The target is the chromosomal replication initiator DnaA C-terminal domain-containing protein from a Desulfobacteraceae bacterium.

Target sequence: MERRYQLEAMGYDFNTIVERISRIFKIAVKYILSPGKQPERVTARSVLAYWAVRELGISGTNIGKRLRISQSAVSRAVQRGEQLVSEHRLFLYDTRNA

Starting nanobody, numbered sequentially along the chain: QVQLVESGGGLVQAGGSLRLSCAASGRTSRISSAGWFRQAPGKERESVAAILLPMGFTHYADSVKGRFTISRDNSKNTVYLQMNSLKPEDTAVYYCAARGEFDLSLDGPWDYWGQGTQVTVSS

Modelled complex:
């Protein structure tokens, strides 16, 4: 079973990952969903773009509309987000039991 | 195993400043966030500030926002708390804490704790 279908079955969608990112970075949801230059917001939006596109399978066009950025900006954000998630071992599913 | 040692506490007059340090040793590559907590006599321990060590992003309790600054020097495995405009109500034992989670929230469990350093602010 593809990972995005497993996540959907567990109840993950765009809104739940936005809420998780809001908790991780202590940024209100409205600031994650709007453009901004602050490093914290740029970082949070990059992780969001990566999880939405690569884990949930949401199209880059859809994410560009939701974040109000171009498709090329989405592509760059997905790349940054992938590096951040890998480097810091961020998990979309926030309850990882050993 | 991570060990945390606080230093820099002491007696200071109201309106003064202090800088606390928290030196980490051991398997420090396993920690991703750090924080400062404090406990005044007869009160519950309360959160003060948190930092994401790789990026330096910070979060503060409302009572210290604008007066206290958390920072870090990753090359020294040390976290700092710069405390300015100190008030008598800032008097407490200050504790450094660290954890493996990449998370700025002040809630949840913290894996490693120091023994604390006393800060006393006289009026």

Every structure and binding outcome described here is a computational prediction, not a measurement.

## Step 1: Position 102

Q: What does F102H do in the binder's CDR3?

A: Predicted affinity falls. Phe102 packs against the target's Ile24, Phe25, His88 and Leu90, whereas the histidine variant has no reliable pose. A smaller, polar ring probably suits this largely hydrophobic patch poorly.

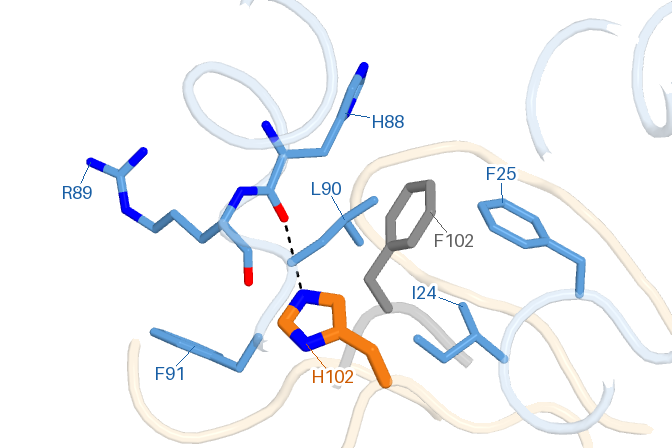
F102H near target Ile24, Phe25, His88 and Leu90, with the old side chain gray, the new one orange and target residues blue. Here and below, any dashes link polar atoms that lie close in one sampled model; the description keeps to bonds found in a majority of the models.

## Step 2: Positions 29, 102 and 104

Q: How do S29T, F102I and L104D fare together?

A: They lower predicted affinity and leave the pose uncertain. In the baseline, Ser29 in CDR1 has no steady contact, while Leu104 in CDR3 rests on target Phe25 and Lys26 and hydrogen-bonds to Ile24, backbone to backbone. Losing the ring at 102 or charging 104 could each hurt, but their effects cannot be separated.

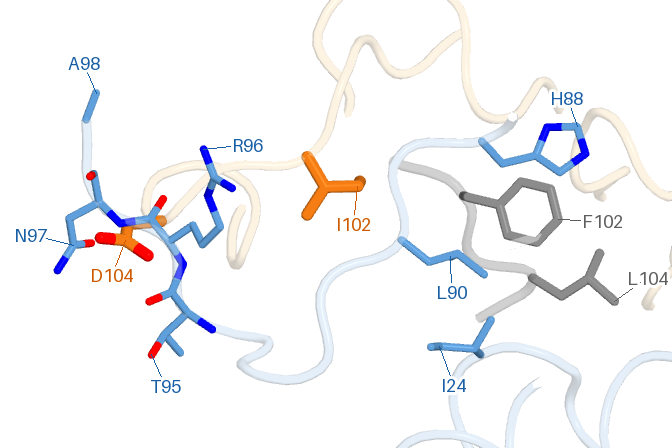
F102I and L104D overlaid on the earlier pose, near target Ile24, His88 and Leu90.

## Step 3: Position 104

Q: What follows from L104I alone?

A: Predicted affinity drops, and the binder cannot be placed with confidence. Isoleucine is as hydrophobic as leucine but branches next to the backbone, which may disturb the hydrogen bond to target Ile24 or the fit against Phe25 and Lys26.

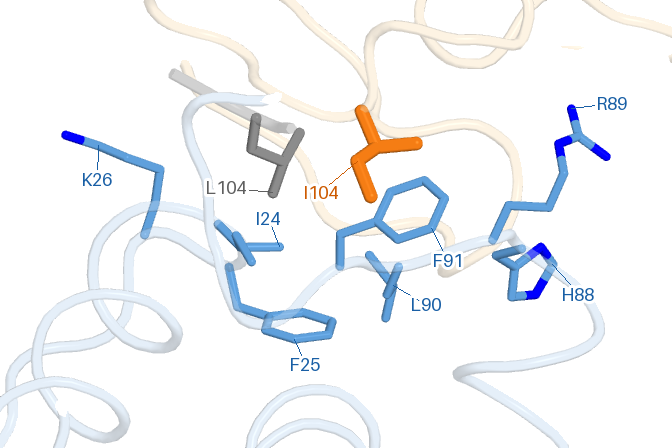
L104I overlaid on the earlier pose, near target Ile24, Phe25 and Lys26.

## Step 4: Positions 59, 102 and 105

Q: What comes of combining H59R, F102L and S105V?

A: Predicted affinity falls, with no dependable pose. His59 in CDR2 lies against target Lys26, and Ser105 in CDR3 grazes Arg23 and Lys26. Arginine at 59 might repel that lysine, and leucine lacks the flat ring of Phe102, but no single swap can be blamed.

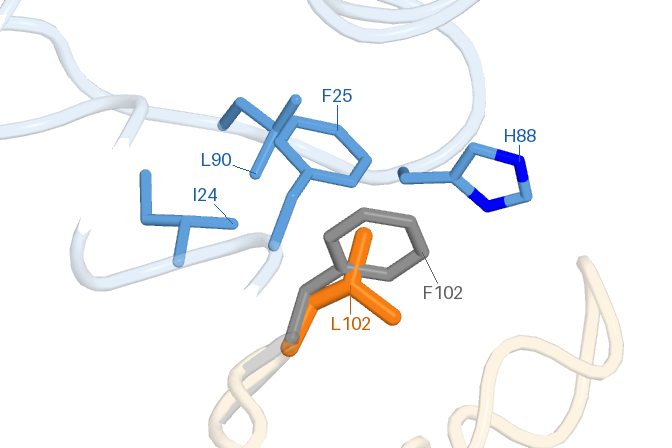
F102L overlaid on the earlier pose, near target Ile24, Phe25, His88 and Leu90.

## Step 5: Position 54

Q: How does the CDR2 swap P54Y turn out?

A: It reduces predicted affinity. Pro54 sits against target His88, and with tyrosine the pose becomes uncertain. The bulky ring may be hard to accommodate there.

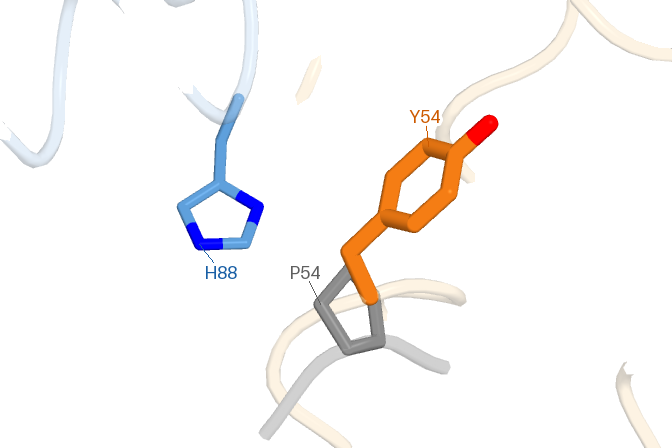
P54Y beside target His88.

## Step 6: Position 57

Q: What is the effect of F57L in CDR2?

A: Predicted affinity goes down. Phe57 spans the target's Phe25, Pro39, Glu40 and Thr43, while the leucine variant has no trustworthy pose. Covering this surface seems to take a broad aromatic side chain.

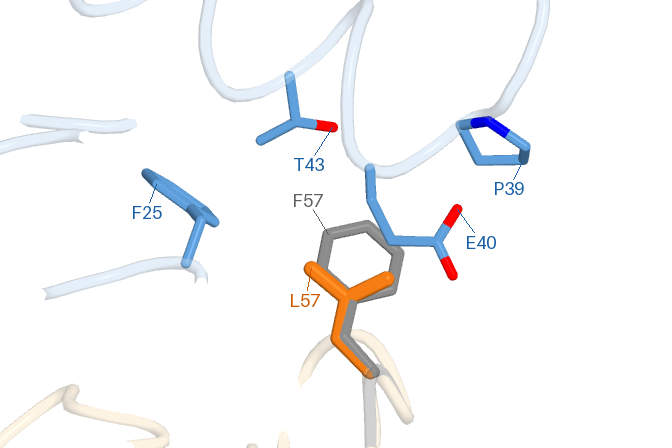
F57L overlaid on the earlier pose, near target Phe25, Pro39, Glu40 and Thr43.

## Step 7: Position 100

Q: What happens with G100P in CDR3?

A: Predicted affinity rises sharply, and this becomes the baseline. Gly100 has no steady contact, but proline packs against target Arg89, and the binder's Phe102 gains a backbone hydrogen bond with that residue. Phe102 gives up its contact with Ile24, and binder Met55 leaves Thr43. Replacing flexible glycine with proline plausibly holds the loop in a useful shape.

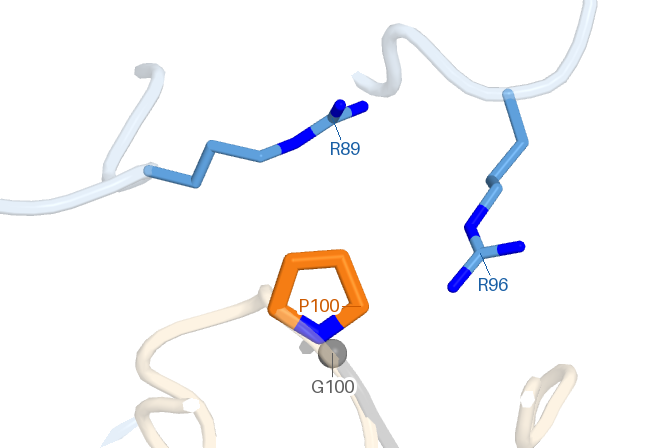
G100P with target Arg89 and Arg96.

## Step 8: Position 59

Q: How does H59Y compare with the baseline?

A: Predicted affinity is about the same, so His59 stays. Either ring lies against target Lys26, apparently serving equally well. Binder Met55 also regains its contact with Thr43.

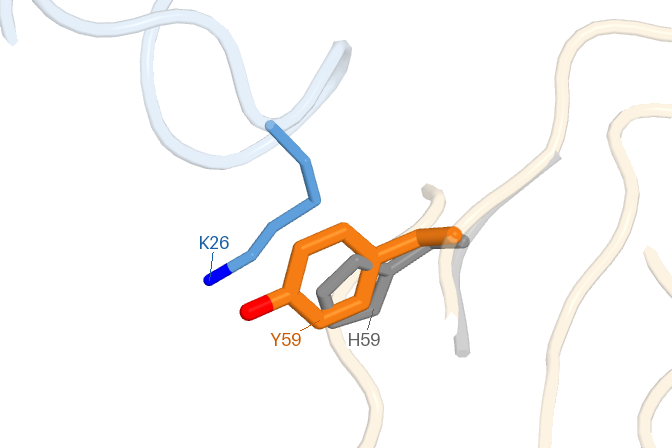
H59Y beside target Lys26.

## Step 9: Position 104

Q: What does L104I do with Pro100 in place?

A: Predicted affinity falls steeply. Leucine's packing on target Phe25 and Lys26 and its backbone bond to Ile24 again give way to an uncertain pose. The same direction on both baselines suggests that side-chain shape matters here, beyond hydrophobicity.

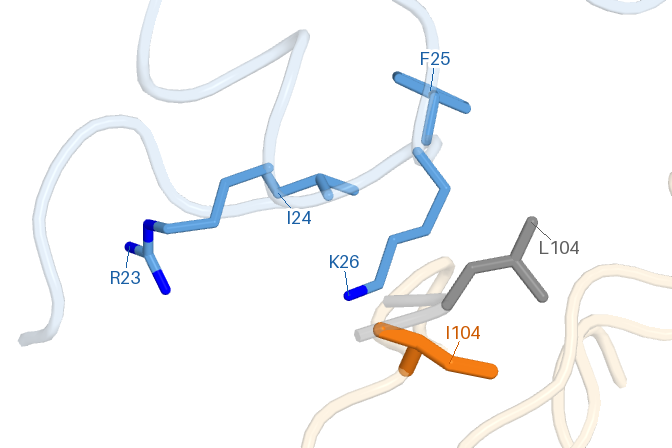
L104I near target Arg23, Ile24, Phe25 and Lys26.

## Step 10: Position 105

Q: Where does S105G leave the design?

A: Predicted affinity hardly moves, and the baseline stands. Serine and glycine both just brush target Arg23, Ile24 and Lys26. Binder Met55 picks up Thr43, while Pro100's packing and Phe102's hydrogen bond with target Arg89 disappear. Those Arg89 contacts therefore seem insufficient to explain the gain in step 7.

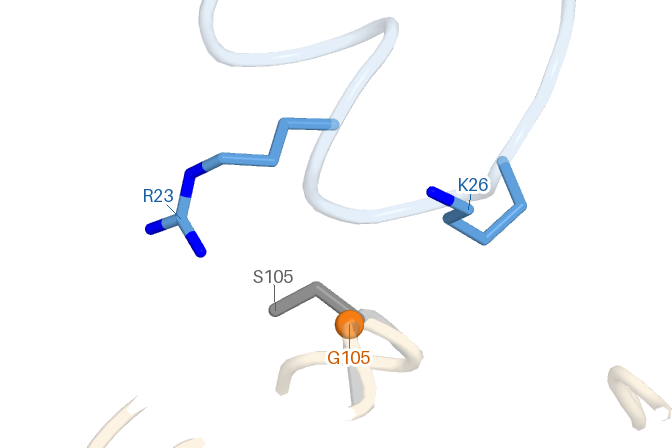
S105G near target Arg23 and Lys26.

## Step 11: Position 32

Q: What results from S32E in CDR1?

A: Predicted affinity rises, and the swap joins the baseline. Ser32 only skims target His88, whereas the longer glutamate packs against it and forms a hydrogen bond, the likely source of the gain. Binder Met55 shifts from Leu84 to Thr43, and Pro100 and Phe102 lose their contacts with Arg89.

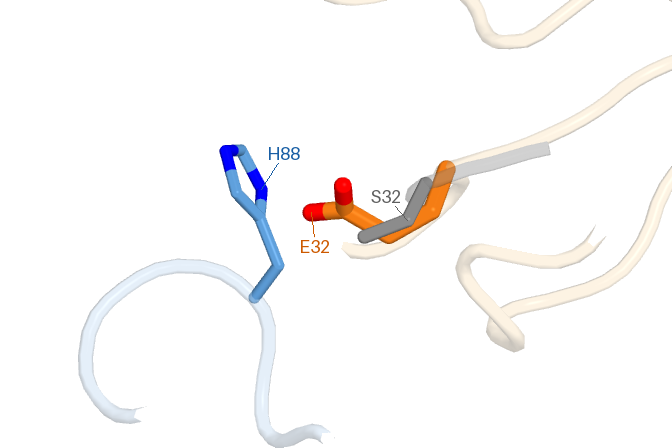
S32E beside target His88.

## Step 12: Position 109

Q: What is the outcome of P109V in CDR3?

A: There is little change in predicted affinity, so Pro109 remains. Both residues pack against target Arg96, suggesting that either compact nonpolar side chain will do.

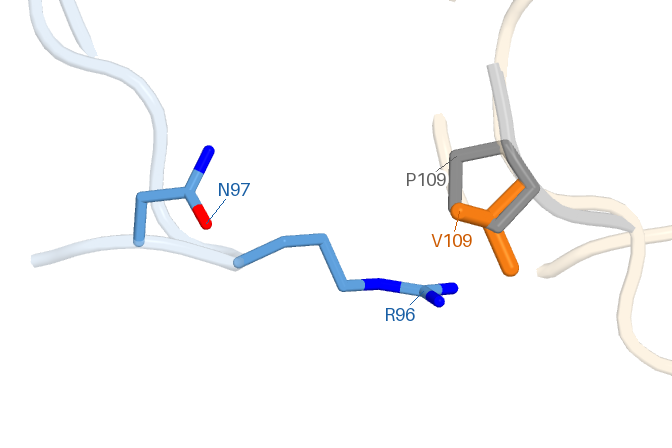
P109V near target Arg96 and Asn97.

## Step 13: Position 54

Q: How does the binder respond to P54K?

A: Its predicted affinity rises, and Lys54 is carried forward. Like proline, lysine packs on target His88. Elsewhere, binder Met55 recovers Leu84 and Phe102 recovers Ile24. A slender, flexible chain may let the loops settle where tyrosine's ring does not, though the contacts at 54 itself do not explain the gain.

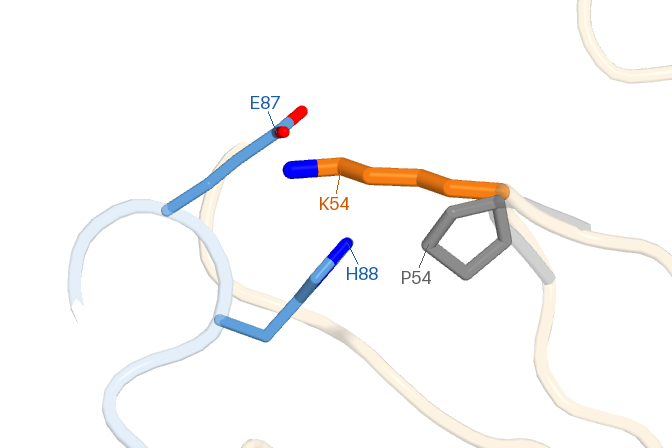
P54K near target Glu87 and His88.

## Step 14: Position 105

Q: What does S105D bring?

A: Predicted affinity holds steady, and the baseline is unchanged. Although target Arg23 and Lys26 are positively charged, aspartate forms no salt bridge. Like serine, it only grazes them and Ile24.

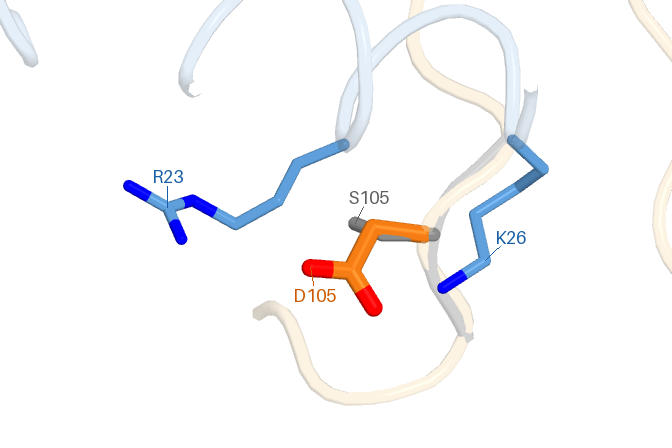
S105D near target Arg23 and Lys26.

## Step 15: Positions 30, 57 and 111

Q: What is the joint effect of R30D, F57L and D111M?

A: Predicted affinity falls a long way. In CDR1, Arg30 packs against target Arg89 despite their like charges. Asp30 instead makes a hydrogen bond to it involving the backbone, and binder Glu32 gains a salt bridge to it.

However, Leu57 keeps only target Glu40, losing Phe25, Pro39 and Thr43. In CDR3, Met111 lacks Asp111's salt bridge to target Arg96, Glu101 loses its own, and Arg99 now lies near that like charge. These losses probably outweigh any benefit at Arg89. F57L hurts alone in step 6, but each swap's share here is unknown.

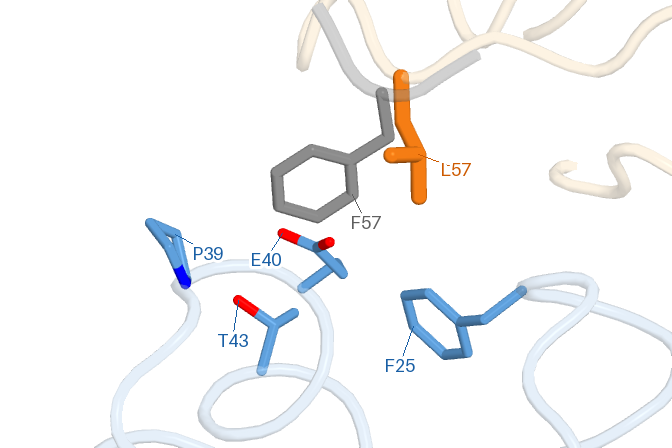
F57L near target Phe25, Pro39, Glu40 and Thr43.

## Step 16: Positions 55, 105 and 108

Q: What do M55L, S105D and G108R do as a set?

A: Predicted affinity rises, and all three enter the baseline. In CDR3, Gly108 has no steady contact, while arginine reaches target Asp94 and forms a salt bridge. In CDR2, Met55's packing on Thr43 and Leu84 becomes a light touch by leucine on Thr43 and His88. Asp105 remains peripheral, and it makes no clear difference alone in step 14. The salt bridge is a plausible cause, but G108R is not isolated from the other swaps.

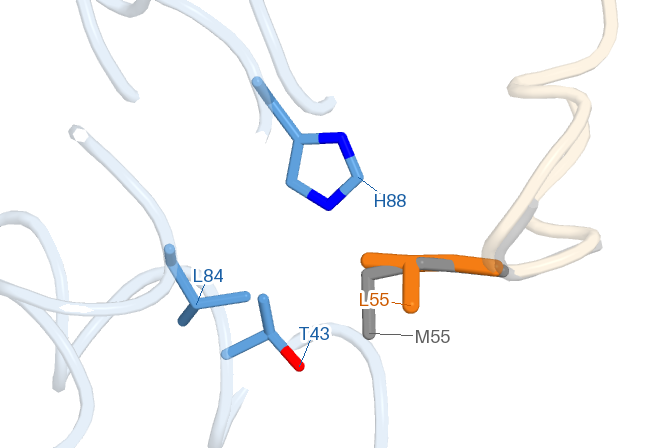
M55L near target Thr43, Leu84 and His88.

## Step 17: Positions 54, 99 and 104

Q: How do K54R, R99F and L104T play out?

A: Predicted affinity falls heavily, no reliable pose emerges, and the baseline is kept. There, Lys54 packs on target His88, Arg99 brushes Arg96, and Leu104 holds Ile24, Phe25 and Lys26. Threonine branches beside the backbone as isoleucine does, making L104T a suspect, though the other swaps may contribute.

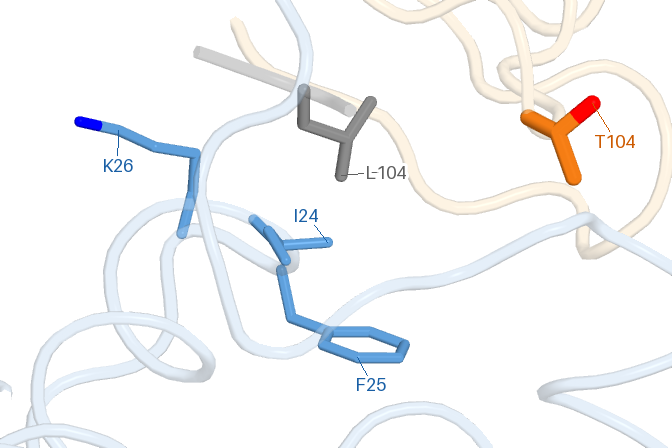
L104T overlaid on the earlier pose, near target Ile24, Phe25 and Lys26.

## The resulting design

The best design comes from step 16 and carries S32E, P54K, M55L, G100P, S105D and G108R. Its predicted affinity is far above that of the start, and its interface is modelled with confidence.

Final sequence: QVQLVESGGGLVQAGGSLRLSCAASGRTSRIESAGWFRQAPGKERESVAAILLKLGFTHYADSVKGRFTISRDNSKNTVYLQMNSLKPEDTAVYYCAARPEFDLDLDRPWDYWGQGTQVTVSS

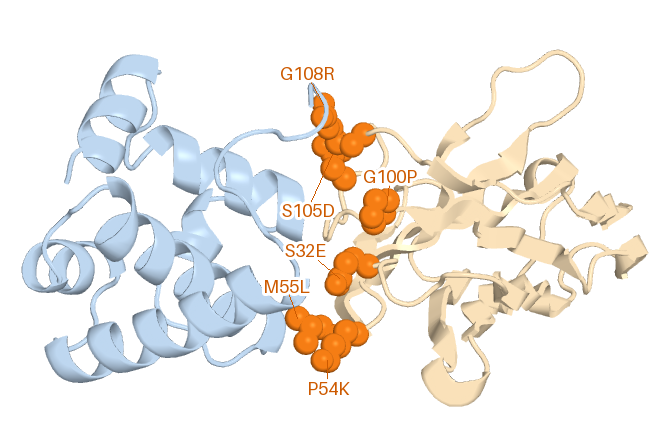
The final complex, with the target pale blue, the binder pale orange and side chains that differ from the start as orange spheres.

## What this target wants

The predictions favor a hydrophobic core around target Ile24 and Phe25. Binder Phe102 covers both along with His88 and Leu90, and Phe57 extends from Phe25 to Pro39, Glu40 and Thr43. Leu104 adds packing on Phe25 and Lys26 and a backbone hydrogen bond to Ile24. Proline at 100 is strongly favored over glycine, perhaps for shaping CDR3.

Around this core, they favor glutamate at 32 and lysine at 54 against target His88. Acidic binder residues at 101 and 111 pair with Arg96, and arginine at 108 pairs with Asp94, although their individual worth is untested. There is latitude at 59 (histidine or tyrosine), 105 (serine, glycine or aspartate) and 109 (proline or valine).

The models argue against replacing either core phenylalanine with the smaller residues tried, putting tyrosine at 54, or exchanging Leu104, even for isoleucine. More tentatively, they discourage giving up the salt bridges to target Arg96.